The target is a galectin from Amniota.

Target sequence: MRPEEVDTLGIYGKVHIHSVGFSFSSDLGSTQASTLELTEISFPVLTAVSFQTLPFVARLNSSMGPGRTVVIKGEVNTNAKGFNVDLLSGKSKDIALHLNPRLNVKAFVRNSFLQEAWGEEERNITCFPFSPGMYFEMIIYCDVKEFKVAINGVHSLEYKHRFLELTSIDTLEVDGDIHLLEVRSW

Starting binder sequence: EEEEEEEEYSFAYKMEFLVRRLKRALNKTKNKKEFKEVVKRYGRMFARLAVKQLRKVRKNKRRVRRVLRIIKKYNLKALRIIKEYLERIKQ

Computed backbone of the complex, before any changes:
């Protein structure tokens, strides 16, 4: 995607930094002109160029809502203790979904950070899906009543919405003991 | 006992998470007013987290002492970060 190209209506996803070894933040403000704009299915695209530095922070092209999907591709560090993937409001700093795989205790911790406080942790899971050194594709699907998370195509967990203003969830943060390879959203 | 270790680990994780966010928030401050607001906001967050944890373990002196050591550790980390930024904005 070229820096000057803009996404369709309601899709902003502009990663135009082509710097090696730097973190990227994408801007959600982009449009595509003319005929593409008219025919484009409004799906936000957020793509991170592979880079070495975390934390990664990016604004989603469109906020969360039923049907929206975020995909994070990465590799777990060989000596990883844990990492987190957060969906949050850039304005209020509320974290609607904090996904925290903890490799050292094999726990996939989920929580929310609302009004400057952590809620109750959720840890129930049938199988911990991460291993040190593992390539993974994490899929976060926003459904009507909950987020659904799958790892490498296998369903892992659900998380009932605690932060109900889904349209305010406009930011993705990724941090911890991984190598981030790609982020996409639509 | 295993539950105690996991709870203390999770508490320390939450404290460290706040320290990381404090550092990032201070990096974005552009003036003294914003700096003071960030420090106050994170101070409230640290205090709330600490009080909540102390209430959970209040009947067990051994656990209280361990929680206090964790609180002290991360308070010192936060204060060091704040001091470094204060020196930067003063020149």
């Amino acid at each position: 995607m070229r820096p000057e190209e803009v996404d369709t209506l309601g899709i902003y996803g502009k990663v135009h930094i082509h710097s090696v070894g730097f973190s990227f933040s994408s801007d959600l403000g982009s449009t595509q002109a003319s005929t593409l704009e008219l025919t484009e299915i409004s799906f936000p695209v957020l793509t991170a160029v592979s880079f070495q530095t975390l934390p990664f922070v990016a604004r989603l092209n469109s906020s969360m809502g039923p049907g929206r999907t975020v995909v994070i591709k990465g590799e777990v560090n060989t000596n990883a203790k844990g990492f987190n993937v957060d969906l949050l409001s850039g304005k209020s700093k509320d974290i609607a979904l904090h996904l925290n795989p903890r490799l050292n205790v094999k726990a996939f911790v989920r929580n929310s950070f609302l009004q400057e406080a952590w809620g109750e942790e959720e840890r129930n899971i049938t199988c911990f899906p991460f291993s040190p050194g593992m390539y993974f594709e994490m899929i976060i699907y926003c459904d009507v009543k909950e987020f659904k998370v799958a790892i490498n195509g296998v369903h892992s967990l659900e998380y009932k919405h605690r932060f109900l203003e889904l349209t305010s969830i406009d930011t993705l943060e990724v941090d911890g003991d991984i190598h981030l390879l790609e982020v996409r959203s639509w | 006992e295993e539950e105690e270790e996991e709870e203390e680990y999770s508490f320390a994780y939450k404290m460290e998470f706040l320290v990381r966010r404090l550092k990032r928030a201070l990096n974005k401050t552009k003036n003294k007013k914003e700096f003071k607001e960030v420090v106050k906001r994170y101070g409230r967050m640290f205090a709330r987290l600490a009080v909540k944890q102390l209430r959970k373990v209040r009947k067990n002196k051994r656990r209280v002492r361990r929680v206090l050591r964790i609180i002290k550790k991360y308070n010192l980390k936060a204060l060091r970060i704040i001091k470094e930024y204060l020196e930067r904005i003063k020149q």

All structures and changes in binding described here were predicted by computer, and none was measured in the laboratory.

## Trial 1: Position 85

Y85F, in the binder's third helix, left the predicted stability of the complex essentially unchanged. Tyr85 had made no consistent contact with the target. Phe85, which lacks the hydroxyl, rested against the target's Leu28 as the binder shifted, but this hydrophobic contact brought no evident benefit. The starting design remained the incumbent, the best design so far.

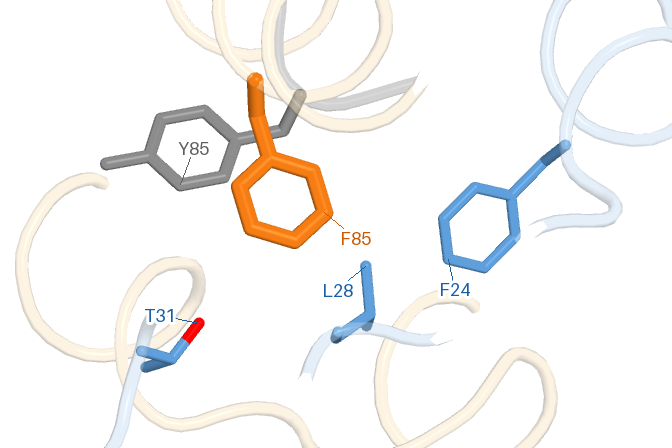
Y85F near the target's Phe24, Leu28 and Thr31, with the old side chain in gray, the new one in orange and target residues in blue. Throughout, dashed lines are the polar contacts of just the one model drawn; the text counts only contacts that most of the models share.

## Trial 2: Positions 6 and 28

E6I and K28Q, both in the first helix, together made a better predicted binder. Glu6 had formed salt bridges with the target's Arg102 and Arg123, whereas Ile6 only grazed Arg123. Lys28 had sat close to the target's Lys93, and neutral Gln28 made no lasting contact. The binder resettled: its Arg21 lost a hydrogen bond to the Lys93 backbone, while its Tyr13 and Arg20 gained bonds to the target's Asn100 and Asn84, respectively.

Relief of the repulsion between lysines may have helped, although neither swap was tested alone. Both entered the incumbent.

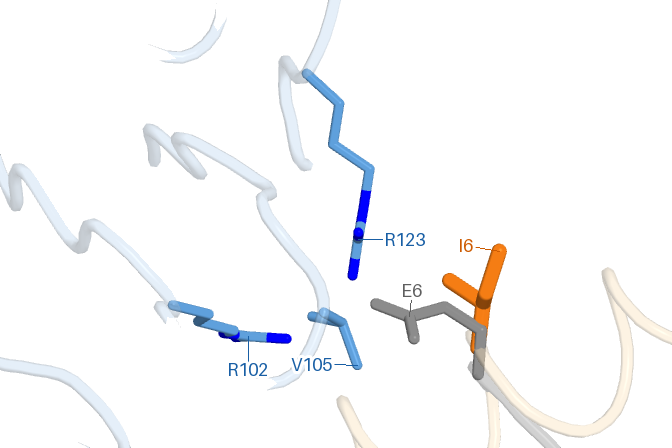
E6I with the target's Arg102, Val105 and Arg123.

## Trial 3: Positions 24 and 44

The pair R24S and R44K was predicted to destabilize the complex. In the first helix, Arg24 had lain against the target's Pro55 and paired with Glu173 and Asp175. In the second, Arg44 had paired with the target's Glu116. Neither replacement held a contact. Serine is short and uncharged, so losing the link to the two acids was a plausible cause, though the swaps could not be judged separately. Both were dropped.

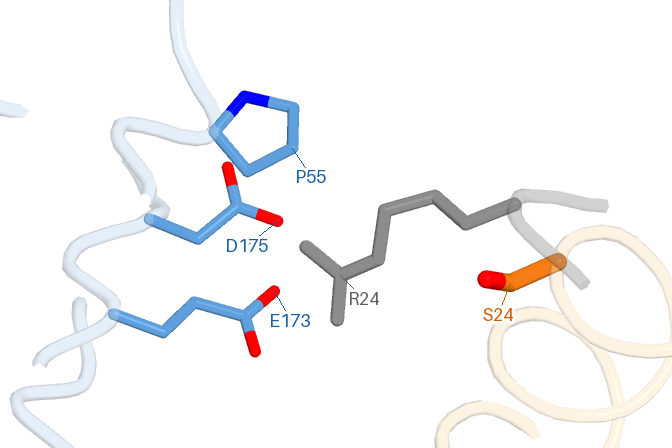
R24S with the target's Pro55, Glu173 and Asp175.

## Trial 4: Position 14

K14L gave a poorer predicted binder and was not kept. Lys14, in the first helix, had laid its chain against the target's Trp118 and formed a salt bridge with Glu121. Leucine preserved only the tryptophan contact. A purely hydrocarbon side chain may be ill suited to a spot bordered by a carboxylate, which needs water or polar partners.

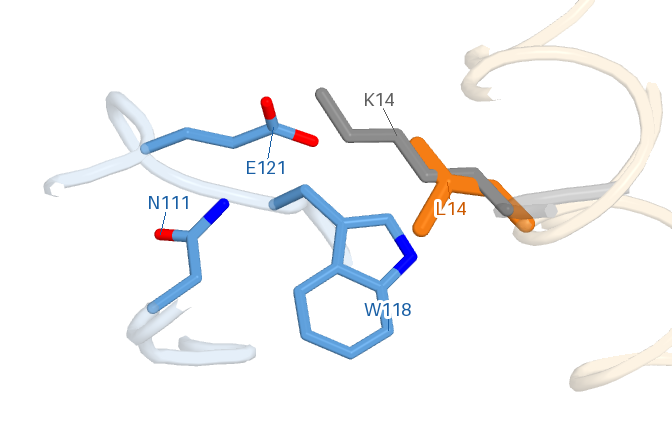
K14L with the target's Asn111, Trp118 and Glu121.

## Trial 5: Position 44

With R44H, predicted binding stayed about level. His44 gave up the salt bridge to the target's Glu116, but the binder's Arg41, one helical turn away, formed one in its place. Arg44 therefore looked dispensable, perhaps because its neighbor could serve the same acid. The incumbent stood.

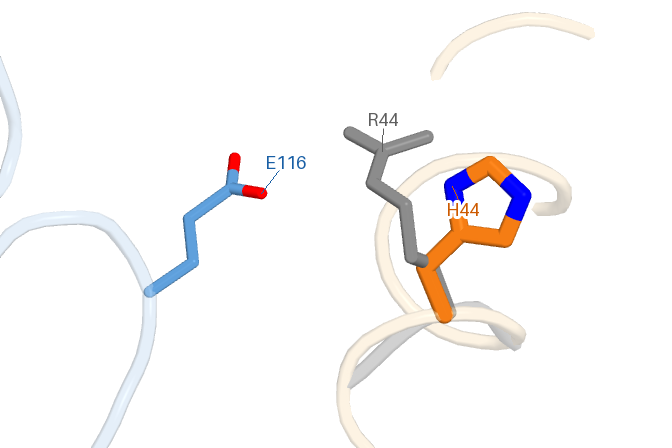
R44H with the target's Glu116.

## Trial 6: Positions 44 and 48

Combining R44N with R48D was predicted to destabilize the complex. Arg44 had paired with the target's Glu116, and Arg48 had hydrogen-bonded to the backbone of that residue. Neither replacement engaged the target, and the binder moved, with its Arg41 again taking up the salt bridge. Removing two positive charges and adding a negative one may have made the second helix a worse partner for the glutamate. Neither swap was retained.

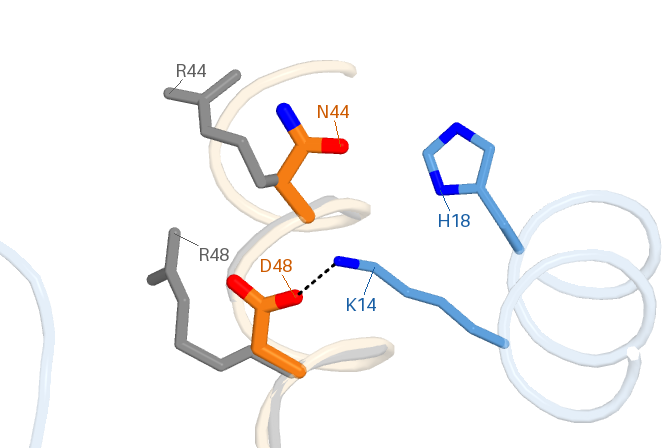
R44N and R48D with the target's Lys14 and His18.

## Trial 7: Positions 14 and 48

K14I with R48L produced a far poorer predicted binder, and the pair was rejected. Lys14 had contacted the target's Trp118 and Glu121, and Arg48 the backbone of Glu116. The variant could not be placed reliably on the target, so no new contacts could be read. Neither isoleucine nor leucine can make side-chain hydrogen bonds, which might have mattered along this polar stretch.

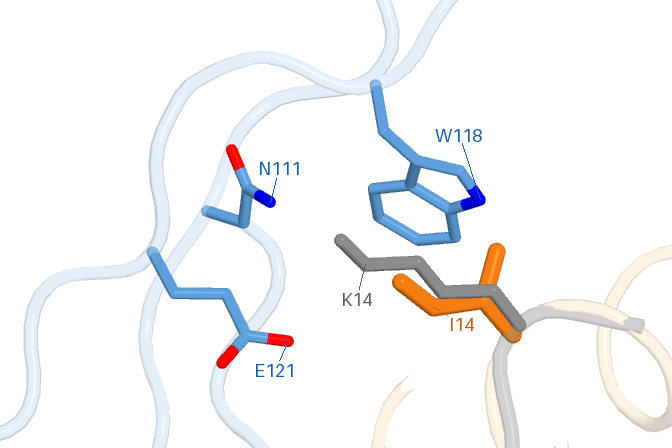
K14I laid onto the incumbent's pose, with the target's Asn111, Trp118 and Glu121.

## Trial 8: Positions 24 and 41

R24Y and R41Y were together predicted to destabilize the complex severely. Arg24 had reached the target's Pro55, Glu173 and Asp175, while Arg41 had leaned on Glu116. No trustworthy binding arrangement emerged for the variant. Rigid, neutral rings were probably poor substitutes for flexible cations facing acids, but the share of each swap was unknown. The incumbent was unchanged.

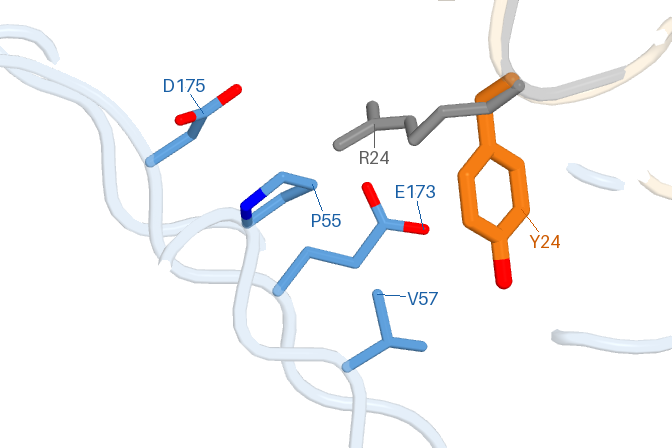
R24Y laid onto the incumbent's pose, with the target's Pro55, Val57, Glu173 and Asp175.

## Trial 9: Position 13

The Y13Q variant was a poorer predicted binder. Tyr13, in the first helix, had nestled against the target's His98, Asn100 and Arg102 and hydrogen-bonded to the first two. Gln13 touched only Arg102. Polarity alone was apparently insufficient here, where tyrosine offered both a broad ring and a well-placed hydroxyl. Tyr13 stayed.

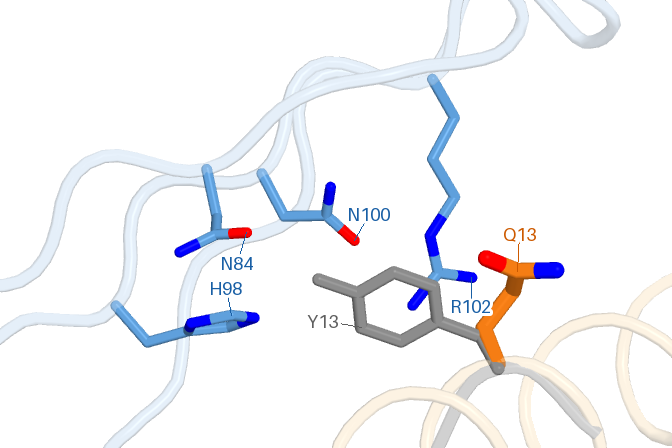
Y13Q with the target's Asn84, His98, Asn100 and Arg102.

## Trial 10: Position 14

K14Q was predicted to stabilize the complex and joined the incumbent. Like leucine earlier, glutamine kept the contact with the target's Trp118 and lost the salt bridge to Glu121, so that bridge was evidently not essential. The polar amide may have suited these surroundings better than leucine's hydrocarbon tip. The binder also shifted, and its Arg41 paired with the target's Glu116, but the contacts did not fully explain the advantage over lysine.

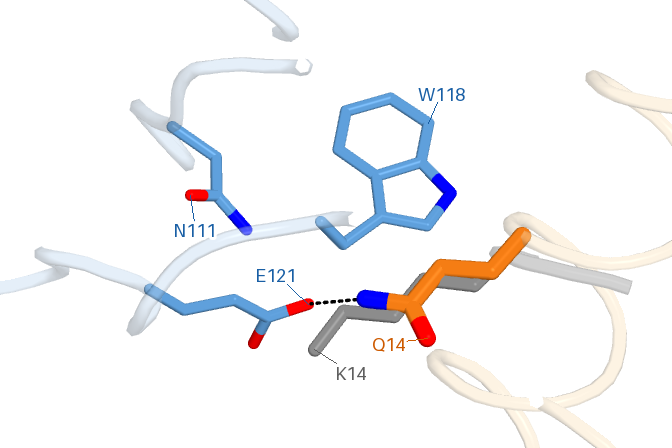
K14Q with the target's Asn111, Trp118 and Glu121.

## Trial 11: Positions 21 and 44

A much poorer predicted binder resulted from R21F and R44Q. In the incumbent, the first helix's Arg21 had lain along the target's Ile95 and Phe113 and hydrogen-bonded to the Lys93 backbone, whereas Arg44 only brushed Glu116. Neither new residue kept a contact, and the binder's Phe17 and Arg20 lost touch with the target's His98 and Asn84, respectively. Since position 44 had tolerated histidine, R21F was the likelier cause, although it was not isolated. Both swaps were discarded.

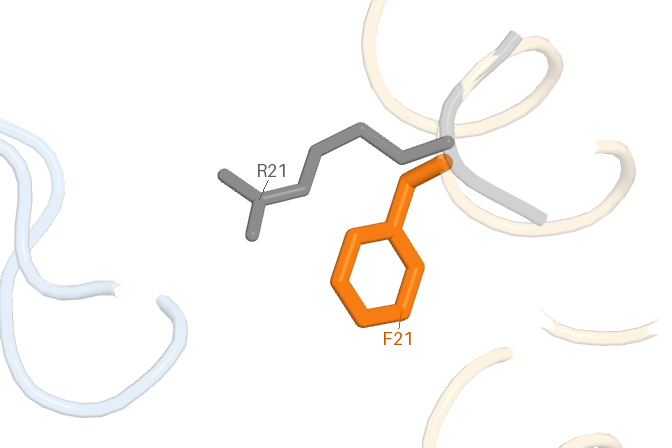
R21F, with no target residue close enough to be drawn.

## Trial 12: Positions 17 and 24

F17H paired with R24I was predicted to destabilize the complex greatly. Phe17, midway along the first helix, had fitted among the target's Ile95, His98 and Trp118. His17 hydrogen-bonded to the target's Asp86 but lost Ile95. Ile24 met the target's Pro55 and Val57 but could not reproduce arginine's salt bridge to Glu173. The binder moved, and its Tyr13 lost the hydrogen bond to His98.

Each swap seemed to offer the wrong chemistry, one polar at a hydrophobic patch and the other hydrophobic beside an acid. Neither was kept.

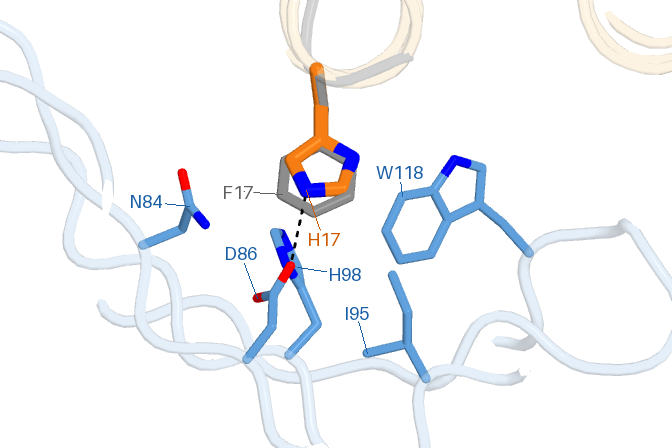
F17H with the target's Asn84, Asp86, Ile95, His98 and Trp118.

## Trial 13: Position 18

L18D alone made a far poorer predicted binder. Leu18, in the first helix, had covered the target's Phe113. Asp18 instead hydrogen-bonded to the target's Trp118 in a rearranged complex, where the binder's Tyr13 left His98 and its Phe17 left Ile95. Burying a carboxylate against an aromatic ring is costly, which probably drove the rearrangement. New hydrogen bonds did not compensate, and Leu18 was retained.

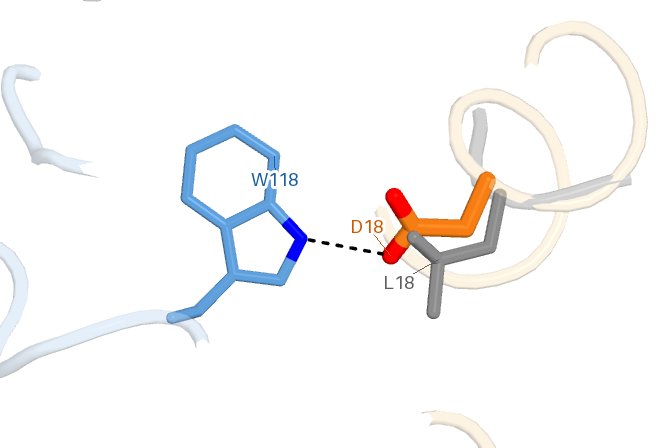
L18D with the target's Trp118.

## Trial 14: Positions 25 and 48

Together, A25E and R48N were predicted to stabilize the complex, and both were carried forward. Ala25, in the first helix, had made no regular contact, while Glu25 lightly touched the target's Lys93. Asn48 gave up arginine's hydrogen bond to the target's Glu116 backbone, and the binder's Arg41 lost its salt bridge to that residue. A negative charge near Lys93 might have helped, but the contacts did not clearly explain the gain, and neither swap could be credited alone.

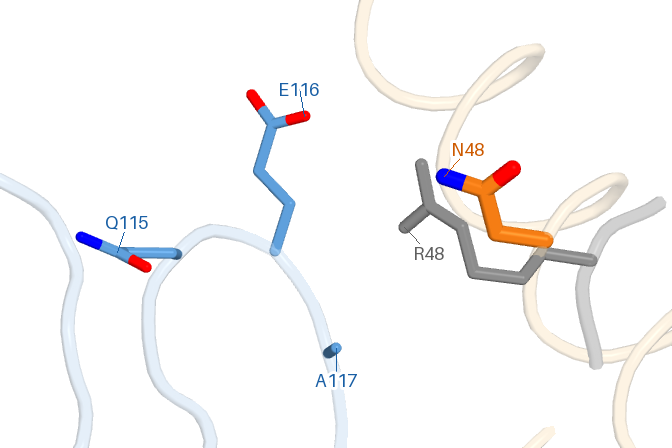
R48N with the target's Gln115, Glu116 and Ala117.

## Trial 15: Positions 9 and 30

Y9E and K30R made no appreciable difference to predicted binding. Tyr9, early in the first helix, had rested on the target's Arg102 and hydrogen-bonded to Asn104. Glu9 touched the target's Val105 instead, and the binder's Ser10 lost a hydrogen bond to Arg102. Position 30, in a loop, had no persistent contact with either side chain. This end of the interface appeared tolerant, and the incumbent stood.

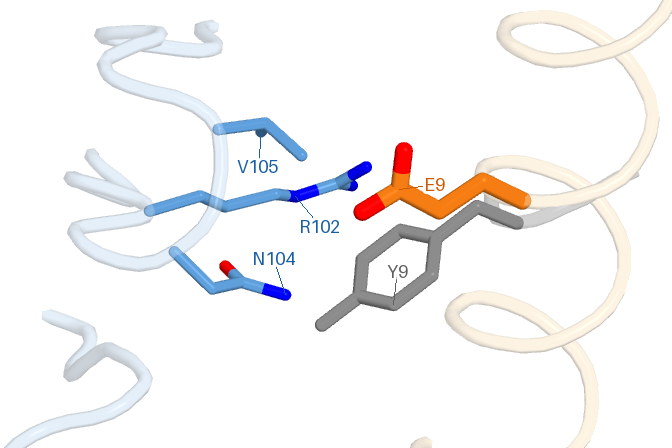
Y9E with the target's Arg102, Asn104 and Val105.

## Trial 16: Positions 17 and 49

The combination of F17H and L49R was a much poorer predicted binder and was set aside. His17 again bonded to the target's Asp86 and kept Trp118, but lost phenylalanine's contacts with Ile95 and His98. Leu49, in the second helix, had also pressed against Trp118, whereas Arg49 found no stable partner. Both variants containing His17 fared badly, suggesting a preference for a nonpolar ring, though each carried a second swap.

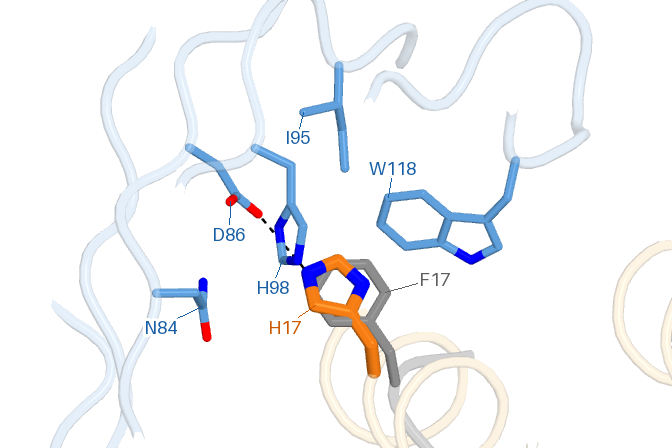
F17H with the target's Asn84, Asp86, Ile95, His98 and Trp118.

## Trial 17: Positions 20 and 45

R20Y with M45H was predicted to destabilize the complex sharply. Arg20, in the first helix, had formed a salt bridge with the target's Asp175, and Met45, in the second, had lain across Phe113 and Glu116. The variant had no dependable placement on the target. Loss of the charge pair, loss of methionine's flexible nonpolar surface, or both could have been responsible. The swaps were not adopted.

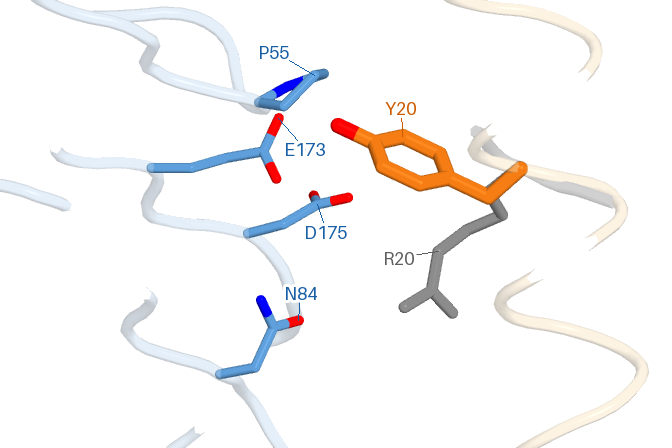
R20Y laid onto the incumbent's pose, with the target's Pro55, Asn84, Glu173 and Asp175.

## What the target wants

The best design came from trial 14 and carried E6I, K14Q, A25E, K28Q and R48N. It was a far better predicted binder than the starting design, and its interface was modelled with confidence.

Final binder sequence: EEEEEIEEYSFAYQMEFLVRRLKRELNQTKNKKEFKEVVKRYGRMFANLAVKQLRKVRKNKRRVRRVLRIIKKYNLKALRIIKEYLERIKQ

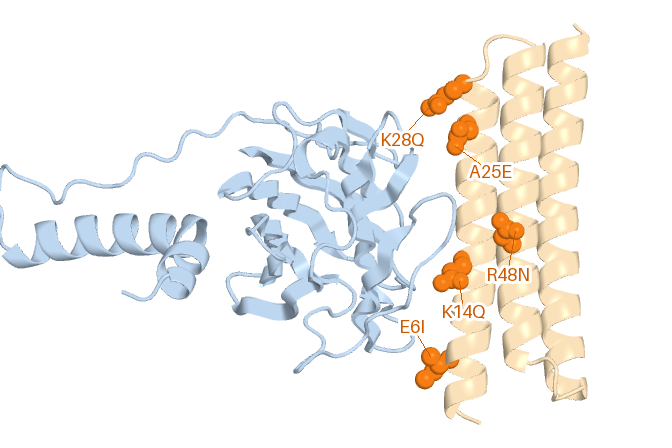
The whole final complex, with the target in pale blue, the binder in pale orange and side chains that differ from the start as orange spheres.

The predictions favored a hydrophobic center, with the binder's Phe17, Leu18, Met45 and Leu49 covering the target's Ile95, Phe113 and Trp118. Beside it, they favored tyrosine at binder position 13, against the target's His98, Asn100 and Arg102, and a neutral, polar glutamine at position 14. Single swaps supported the choices at 13, 14 and 18, while evidence for the others came from paired swaps.

Paired swaps also pointed toward keeping arginines at binder positions 20, 21 and 24, facing the target's Glu173 and Asp175. Near the target's Lys93, neutral or acidic residues appeared preferable. Binder positions 6, 9, 44 and 48 could each give up polar contacts in some variant without a net predicted cost.

The predictions disfavored polar or charged residues in the hydrophobic center, branched hydrocarbons at position 14, removal of the arginines facing Glu173 and Asp175, and a shift toward negative charge opposite Glu116.